Engineer: An isoleucine on a helix, with aspartates close beside it, marks this site on a DUF4318 domain-containing protein from Bacilli. The binder is an antibody Fv.

The target, possibly one domain of the protein: MSKIVDSLKKMIKNSFYIELSTLNYPSDIEVADRIIDYAKGNNCKLILKTQTMPIKFELENELYSATLQMGRGSYYILCTKE

The starting binder: VH: EVQLVESGGGLVQPGRSLTLSCGASGFKFQALYDHWVRQAPGKGLEWVSGIRLSGTNKGYADSVKGRFIISRDNAKNSLYLHMRSLTAEDTALYYCAKTRLRFDVYAQALDYWGQGTLVTVSS VL: QSVLTQPPSVSAAPGQKVAISCSGSTSNIEDNGVSWYQQFPGTAPKLLLYDNNKRPSGIPDRFSGSKSGTSATLGITGLQTGDEAVYFCSTWELRLDTGLFGGGTKLTVL

The two are predicted to dock like this:
């Protein structure tokens, strides 16, 4: 029950951020690695569609595109539902 | 193509420590995980430890937990295995191996292997 | 600790076919991709199959794989004397950051 409700909440999100906590420009594989951590931490099914930026991926069967943004003191991955 | 070269093996007494190293040479390739796999003489393969590219996600086989520490230095493109409290059961040829990033992240495999470095733990 | 179970040995004549089984559990074989490795004496293992049935470049299609539930199978057809080696199955559990190997199956080509 809780898992089903959580999955529906994730399917509603149009965008989310993943903080990298670094001022260094990340490599494509470093971005992919952090997306893997996000999926692991949220117990989500993940399939990568590309391995170079912009990284496209399915999270619980919803397609997202990842781009980089520079914020206060770090890079962020902006994941936007397509 | 890509070569993985292990070093640091040798003959050590029980209870002592040893650090293994693995360097990659050749051309650049993408690796999601680095691994240590060992093979005792005449025996099968035993996965020992793995570490993800970021260096924070680490895994250990039960037989080595608390005694072995895996680490990587991304600037040097180097992988390490610090082994403490060695016993005769740790005697093996130690391979490093690398996992390619895959589209299905749950479809992992050890794509690249070194030739191994021999650790012998004996009085 | 869990172990993947393989027969210790199999044999067949040149030109024949053989199947090598690998048994595990839901948490390893069923939930994760299975890979297979070929090891000749005195050499490092080589990736033979990944994601249950996919072949890396250079692996001929007479090597095949399948998975059903908690069991995986490596199939080899058109056996050659050069296929004589030890074959290991493996899974890697991303959620736990841990790996497993089977005990290995020695293939003898008579």
């Amino acid at each position: 029950m809780s898992k089903i409700v959580d999955s529906l909440k994730k399917m509603i999100k149009n965008s989310f951020y993943i903080e990298l906590s670094t001022l260094n420009y990340p490599s494509d594989i470093e971005v992919a690695d952090r997306i893997i951590d996000y999926a692991k931490g949220n117990n989500c099914k993940l399939i990568l569609k590309t391995q170079t930026m912009p990284i496209k991926f399915e999270l619980e069967n919803e397609l997202y595109s990842a781009t980089l943004q520079m914020g206060r003191g770090s890079y962020y991955i902006l994941c936007t539902k397509e | 193509e890509v070569q993985l070269v292990e070093s640091g093996g040798g003959l050590v007494q029980p209870g002592r420590s040893l650090t293994l190293s693995c360097g990659a040479s050749g051309f650049k390739f993408q690796a999601l995980y680095d691994h240590w796999v060992r093979q005792a003489p005449g025996k099968g393969l035993e996965w020992v430890s793995g570490i993800r590219l970021s260096g924070t996600n680490k895994g250990y086989a039960d037989s080595v937990k608390g005694r072995f520490i895996i680490s990587r230095d991304n600037a040097k493109n180097s992988l390490y295995l610090h082994m403490r409290s060695l016993t005769a059961e740790d005697t093996a040829l130690y391979y490093c191996a690398k996992t390619r990033l895959r589209f299905d992240v749950y479809a992992q495999a050890l794509d690249y292997w070194g030739q191994g470095t021999l650790v012998t733990v004996s009085s | 600790q869990s172990v993947l179970t393989q027969p210790p040995s199999v044999s067949a004549a040149p030109g024949q076919k053989v199947a090598i089984s690998c048994s595990g559990s839901t948490s390893n074989i069923e939930d994760n991709g299975v890979s297979w490795y070929q090891q000749f004496p005195g050499t490092a293992p080589k990736l033979l199959l990944y994601d249950n049935n996919k072949r890396p470049s250079g692996i001929p299609d007479r090597f095949s794989g399948s998975k059903s539930g908690t069991s995986a199978t490596l199939g080899i057809t058109g056996l050659q004397t050069g296929d004589e080696a030890v074959y290991f199955c493996s899974t890697w559990e991303l959620r736990l950051d841990t790996g497993l190997f089977g005990g290995g199956t020695k293939l003898t080509v008579l």

H: and L: mark the heavy and light chains, and unprefixed residues are the target's. Numbering is sequential along each chain. How do the partners meet?

Analyst: Structures and outcomes here are computed, not measured, with each effect drawn from comparing predicted interfaces. In CDR-H2, H:Arg52 forms salt bridges with Asp33 and Asp37 on the helix. The isoleucine, Ile36, touches H:Leu32, H:Val105 and L:Leu94, while CDR-H3 runs along the strand around Leu46 and Leu48. Each design is compared with its parent, the best so far.

Engineer: What comes of H:L53R, H:S54T and H:F103W together?

Analyst: Predicted binding is reduced. In the parent, H:Leu53 rests on Ile29 and Glu30, H:Ser54 grazes Asp33, and H:Phe103 lies along Leu48 to Gln51. The mutant cannot be placed reliably, so its contacts are unknown and no single mutation takes the blame.

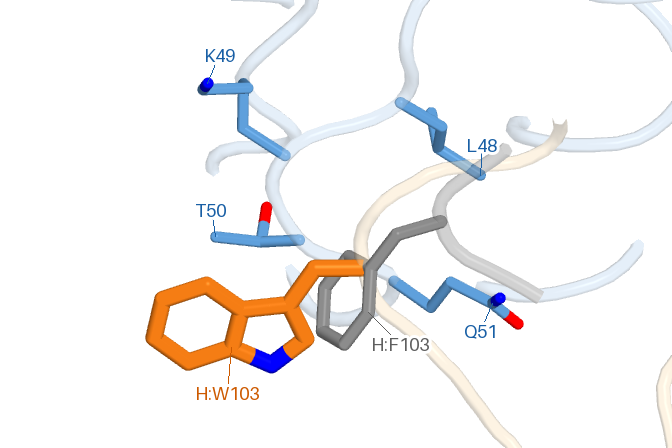
H:F103W beside Leu48, Lys49, Thr50 and Gln51, with the old side chain gray, the new one orange and target residues blue. These views use one predicted model apiece and draw its polar contacts as dashes; the text goes by what most predictions agree on, which may be fewer bonds.

Engineer: And L:D97Q alone?

Analyst: It is predicted to bind worse. L:Asp97 in CDR-L3 makes a salt bridge with Lys40, which neutral glutamine cannot do. That is a plausible cause, though the new binding geometry is too uncertain to confirm it.

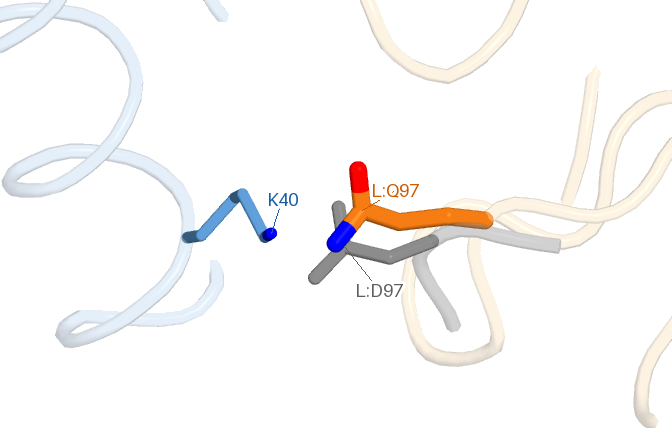
L:D97Q next to Lys40.

Engineer: How about H:F29E, H:L101W and H:R102G?

Analyst: Predicted binding is improved, and this becomes the parent. H:Glu29 in CDR-H1 reaches Gln51, where phenylalanine had no consistent contact. In CDR-H3, H:Trp101 covers Leu48, Thr50 and Gln51, trading leucine's Ile29 contact for Thr50, while H:Gly102 only skims the target, as arginine did. H:Val105 also gains a backbone hydrogen bond with Leu46. The loop may fit the strand better, but the credit cannot be divided.

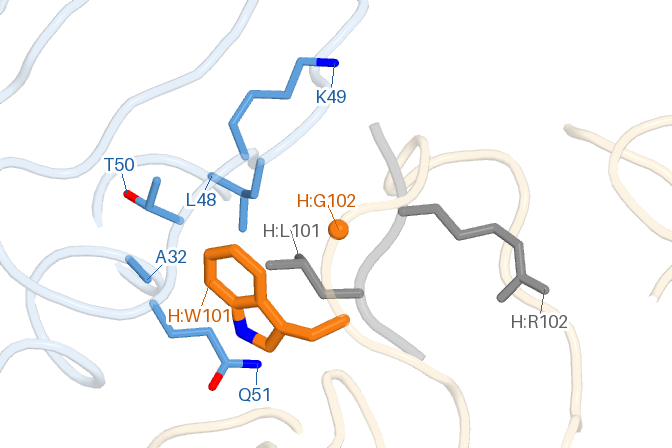
H:L101W and H:R102G near Leu48, Thr50 and Gln51, with the old binder laid onto the new pose.

Engineer: What do H:R52K and H:D104N do?

Analyst: The design is predicted to bind far more weakly, and it has no dependable placement. The parent's H:Arg52 bridges Asp33 and Asp37, and H:Asp104 lies against Lys45 and Ile47. Lysine keeps the charge but lacks arginine's broad hydrogen-bonding head, and asparagine removes a negative charge beside Lys45. Either could matter.

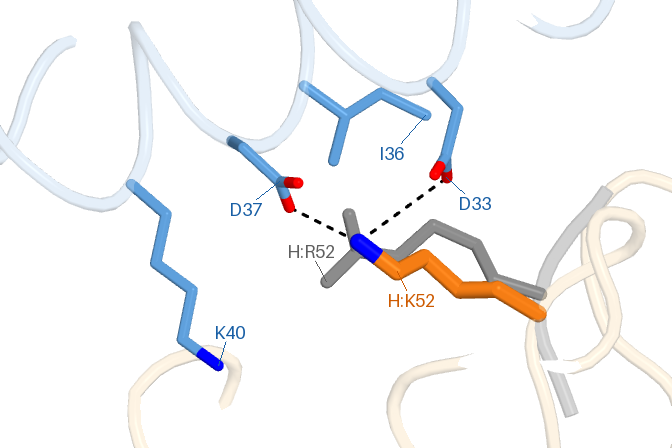
H:R52K among Asp33, Ile36, Asp37 and Lys40.

Engineer: Take H:R52A with H:G102F and H:Y106F.

Analyst: That underperforms badly in silico. Alanine cannot make the arginine's salt bridges, H:Phe102 adds bulk where glycine skimmed Ile47 and Leu48, and H:Tyr106 loses its hydroxyl near Cys44 and Lys45. The modelled complex is too uncertain to tell these effects apart.

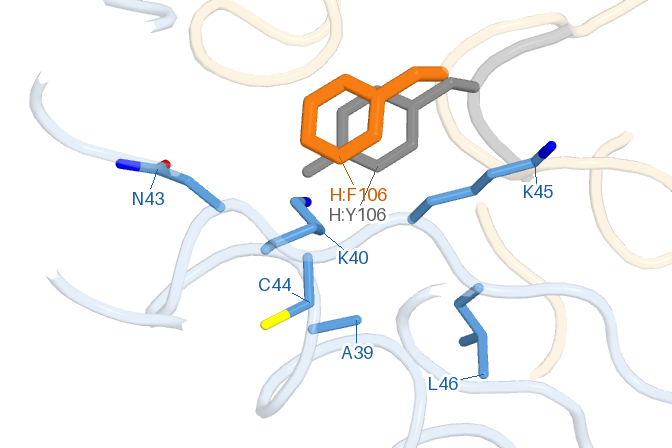
H:Y106F near Asn43, Cys44 and Lys45.

Engineer: What about H:R52F by itself?

Analyst: Predicted binding is reduced. The ring settles against Ala32, Asp33 and Ile36, but the salt bridges to the aspartates are gone. New contacts elsewhere, including a salt bridge from L:Asp51 to Lys45, do not make up the difference. As a lone mutation, it suggests that nonpolar packing is no substitute for charge pairing here.

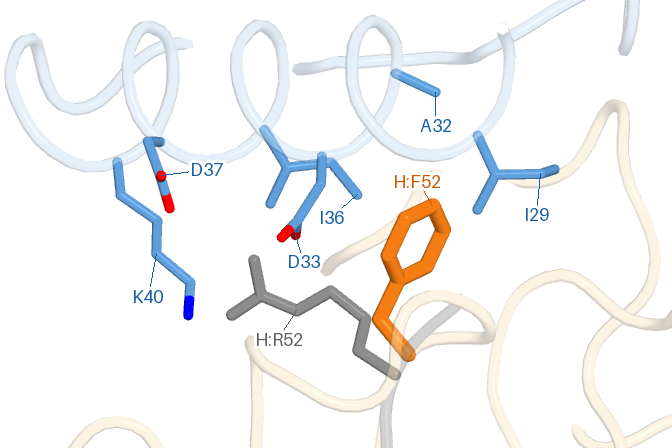
H:R52F facing Ala32, Asp33, Ile36 and Asp37.

Engineer: How do H:Q30L, H:V105I and H:Y106F fare?

Analyst: This design is predicted to bind more tightly, so all three are carried forward. H:Leu30 adds nonpolar contact with Ile29 and keeps the backbone hydrogen bond to Gln51. H:Ile105 preserves the backbone pairing with Leu46, though not valine's contact with Ile36. H:Phe106 sits on Asn43 and Cys44 instead of Cys44 and Lys45, and L:Arg95 gains a hydrogen bond to Asn43. Each mutation adds hydrophobic character, which may suit these spots, but none is isolated.

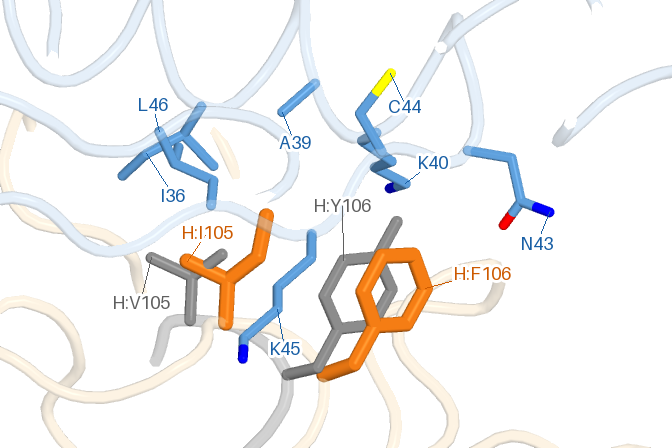
H:Y106F and H:V105I beside Ile36, Asn43, Cys44 and Leu46.

Engineer: And H:Y33L, H:R52K and H:D104Q?

Analyst: Predicted binding is greatly reduced. H:Lys52 pairs with Asp37 but misses Asp33, whereas arginine spans both. H:Leu33 loses tyrosine's faint contact with Ile36, and H:Gln104 stays on Lys45, now uncharged, while adding Ile47. Hydrogen bonds to Gln51, Lys49 and Lys40 also disappear. The missing Asp33 bridge probably contributes.

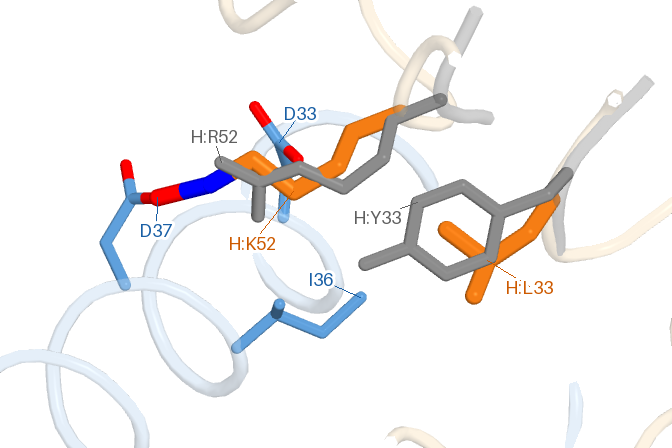
H:R52K and H:Y33L with Asp33, Ile36 and Asp37.

Engineer: What happens with H:E29I, H:R52M and H:I105W?

Analyst: The result is predicted to bind much worse, with no trustworthy arrangement on the target. H:Glu29 had touched Gln51, H:Arg52 the aspartates, and H:Ile105 Leu46. Methionine cannot form salt bridges, and tryptophan might crowd the strand pairing, but both explanations are inferences.

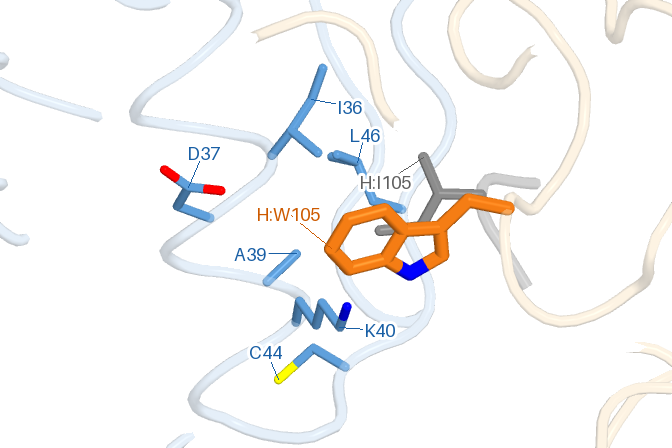
H:I105W near Ile36, Ala39 and Leu46.

Engineer: Suppose H:L32V is combined with the reversal H:F106Y.

Analyst: Predicted binding is essentially unchanged, and the parent stays. The shorter H:Val32 nearly loses touch with Ile36. H:Tyr106 keeps Asn43 and Cys44 and adds Lys45, while L:Arg95 loses its bond to Asn43. These effects may be small, or they may cancel.

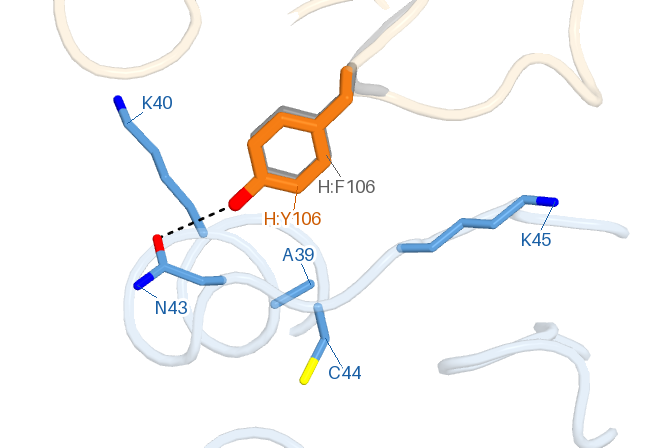
H:F106Y alongside Asn43, Cys44 and Lys45.

Engineer: What does H:N57D do?

Analyst: It performs about the same in silico and is not kept. Asparagine only brushes Asp33 and Asp37, while aspartate forms a salt bridge with Lys40. However, among other shifts, H:Leu30 leaves Ile29 and H:Ser54 stops resting on Asp33. An added charge pair need not bring a net gain.

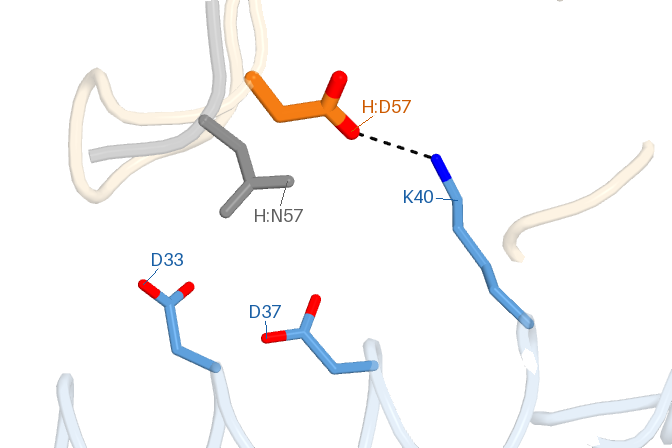
H:N57D near Asp33, Asp37 and Lys40.

Engineer: And H:L53F?

Analyst: It outperforms the parent in silico and replaces it. Leucine touched only Ile29, but phenylalanine spreads over Ile29, Ala32, Asp33 and Ile36, along one face of the helix. H:Ile105 also reaches Ile36, and H:Asp104 gains a hydrogen bond to the Leu46 backbone. The gain belongs to this mutation, probably because a broad ring covers that largely nonpolar face more fully.

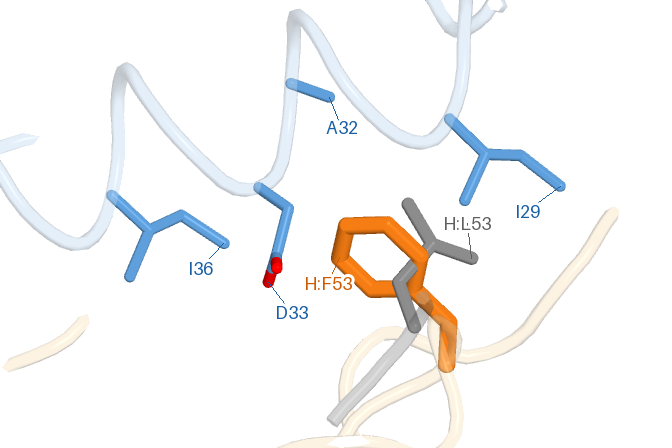
H:L53F with Ile29, Ala32, Asp33 and Ile36.

Engineer: How about H:L32M, H:I105V and L:L94F?

Analyst: That design is predicted to bind more weakly. H:Met32 remains marginal, like the leucine. H:Val105 keeps Ile36 and Leu46 but exchanges Ala39 for Leu48. L:Phe94 still leans on Lys40, without the backbone hydrogen bond that leucine made. H:Trp101 and H:Asp104 lose hydrogen bonds too, so several small losses may add up.

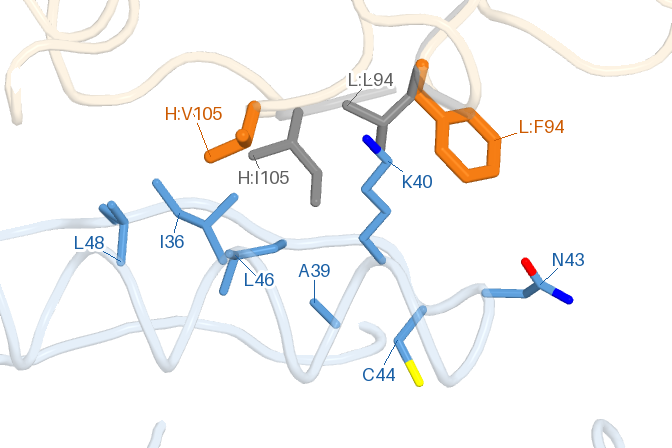
H:I105V and L:L94F around Ile36, Ala39, Lys40 and Leu46.

Engineer: What follows from H:L30R, H:R52H and H:S54M?

Analyst: Predicted binding is sharply reduced. H:Arg30 retains leucine's contacts with Ile29 and Gln51. H:His52 hydrogen-bonds to Asp33 but replaces neither salt bridge, and H:Met54 touches Ile29 and Asp33 while giving up serine's hydrogen bond to Asp33. A poorer polar match to the aspartates is the likely explanation.

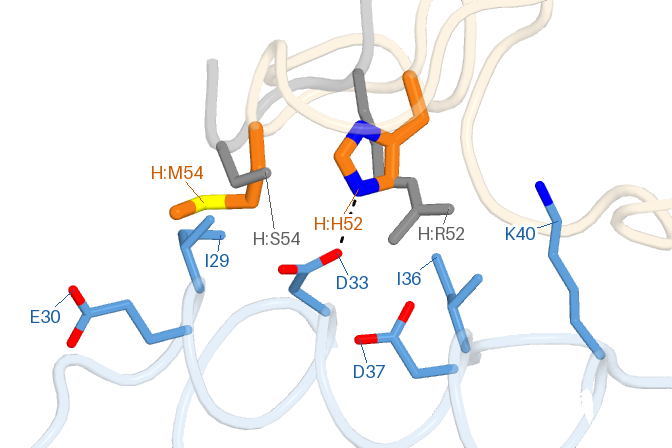
H:R52H and H:S54M beside Ile29, Asp33 and Asp37.

Engineer: Consider H:L30Y, H:F53D and H:I105M.

Analyst: The design underperforms by a wide margin in silico, and its position on the target is unresolved. The parent has H:Leu30 on Ile29, H:Phe53 across the helix, and H:Ile105 between helix and strand. H:Asp53 would remove the ring and put a negative charge near Asp33, which seems costly, though the other mutations may share the blame.

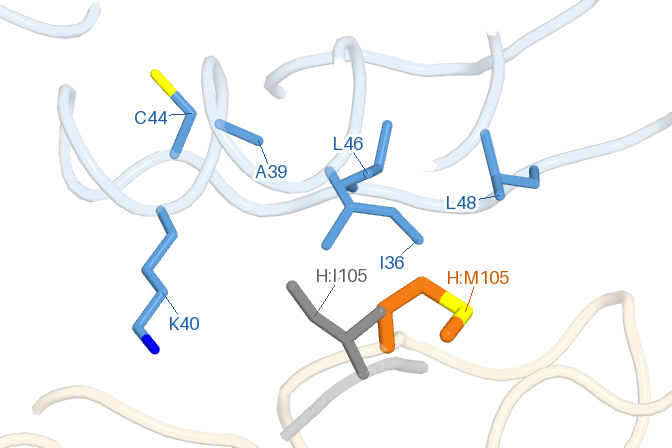
H:I105M among Ile36, Ala39, Leu46 and Leu48.

Engineer: And H:L30A with L:L94Q?

Analyst: The pair is predicted to bind far worse. H:Ala30 keeps the backbone bond to Gln51 but no longer reaches Ile29. L:Gln94 loses both the packing and the backbone bond with Lys40, and merely grazes Asn43. These leucines may help secure separate edges of the site, though their individual shares are unknown.

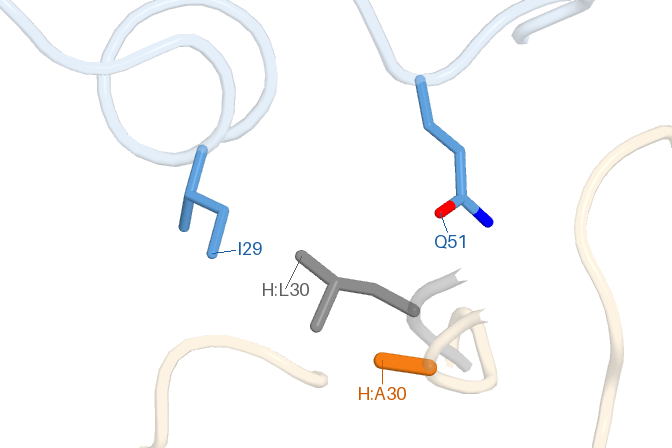
H:L30A near Ile29 and Gln51.

Engineer: What about H:N57H and H:W101I?

Analyst: Predicted binding is improved, and both are kept. H:His57 hydrogen-bonds to Asp37, which asparagine hardly reached. H:Ile101 holds Thr50 and Gln51 but gives up tryptophan's contacts with Ala32 and Leu48 and its bond to the Thr50 backbone. H:Phe53 now reaches Leu48, perhaps using the freed space, and H:Phe106 meets Lys40. With the L:Asp97 salt bridge also lost, the contacts do not fully explain the gain.

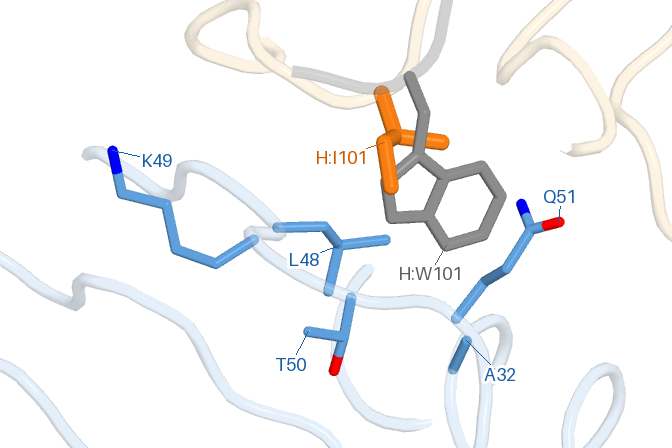
H:W101I beside Ala32, Leu48, Thr50 and Gln51.

Engineer: Which design is best overall?

Analyst: That last one, which is predicted to bind far better than the start, with a confidently modelled interface. It carries H:F29E, H:Q30L, H:L53F, H:N57H, H:L101I, H:R102G, H:V105I and H:Y106F.

Its sequence: VH: EVQLVESGGGLVQPGRSLTLSCGASGFKELALYDHWVRQAPGKGLEWVSGIRFSGTHKGYADSVKGRFIISRDNAKNSLYLHMRSLTAEDTALYYCAKTRIGFDIFAQALDYWGQGTLVTVSS VL: QSVLTQPPSVSAAPGQKVAISCSGSTSNIEDNGVSWYQQFPGTAPKLLLYDNNKRPSGIPDRFSGSKSGTSATLGITGLQTGDEAVYFCSTWELRLDTGLFGGGTKLTVL

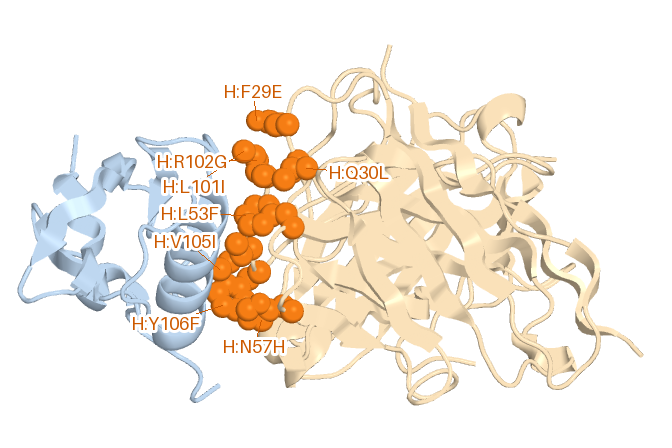
The whole final complex, with the target pale blue, the binder pale orange and side chains that differ from the start as orange spheres.

Engineer: So what does this target want from a binder?

Analyst: The predictions favor polar partners for the helix's aspartates, surrounded by hydrophobic packing. H:Arg52 spans Asp33 and Asp37, supported by hydrogen bonds from H:Ser54, H:Thr56 and H:His57. Beside it, aromatic H:Phe53 covers the face from Ile29 to Ile36. Single mutations back both the arginine and the phenylalanine.

On evidence from combined mutations, they also favor H:Leu30 on Ile29, L:Leu94 on Lys40, a nonpolar residue such as H:Ile101 by Thr50 and Gln51, and a ring such as H:Phe106 by Asn43 and Cys44. Branched H:Ile105 fits between helix and strand, pairing its backbone with Leu46.

The main thing to avoid is replacing H:Arg52, since every design that does so is predicted to bind worse, even with lysine. Charged replacements for H:Phe53 and substitutions of L:Leu94 also look unfavorable, though they only appear alongside other mutations. Salt bridges to Lys40 are less dependable: neutralizing L:Asp97 reduces predicted binding in the starting design, yet an extra bridge brings no gain, and the best design does without one.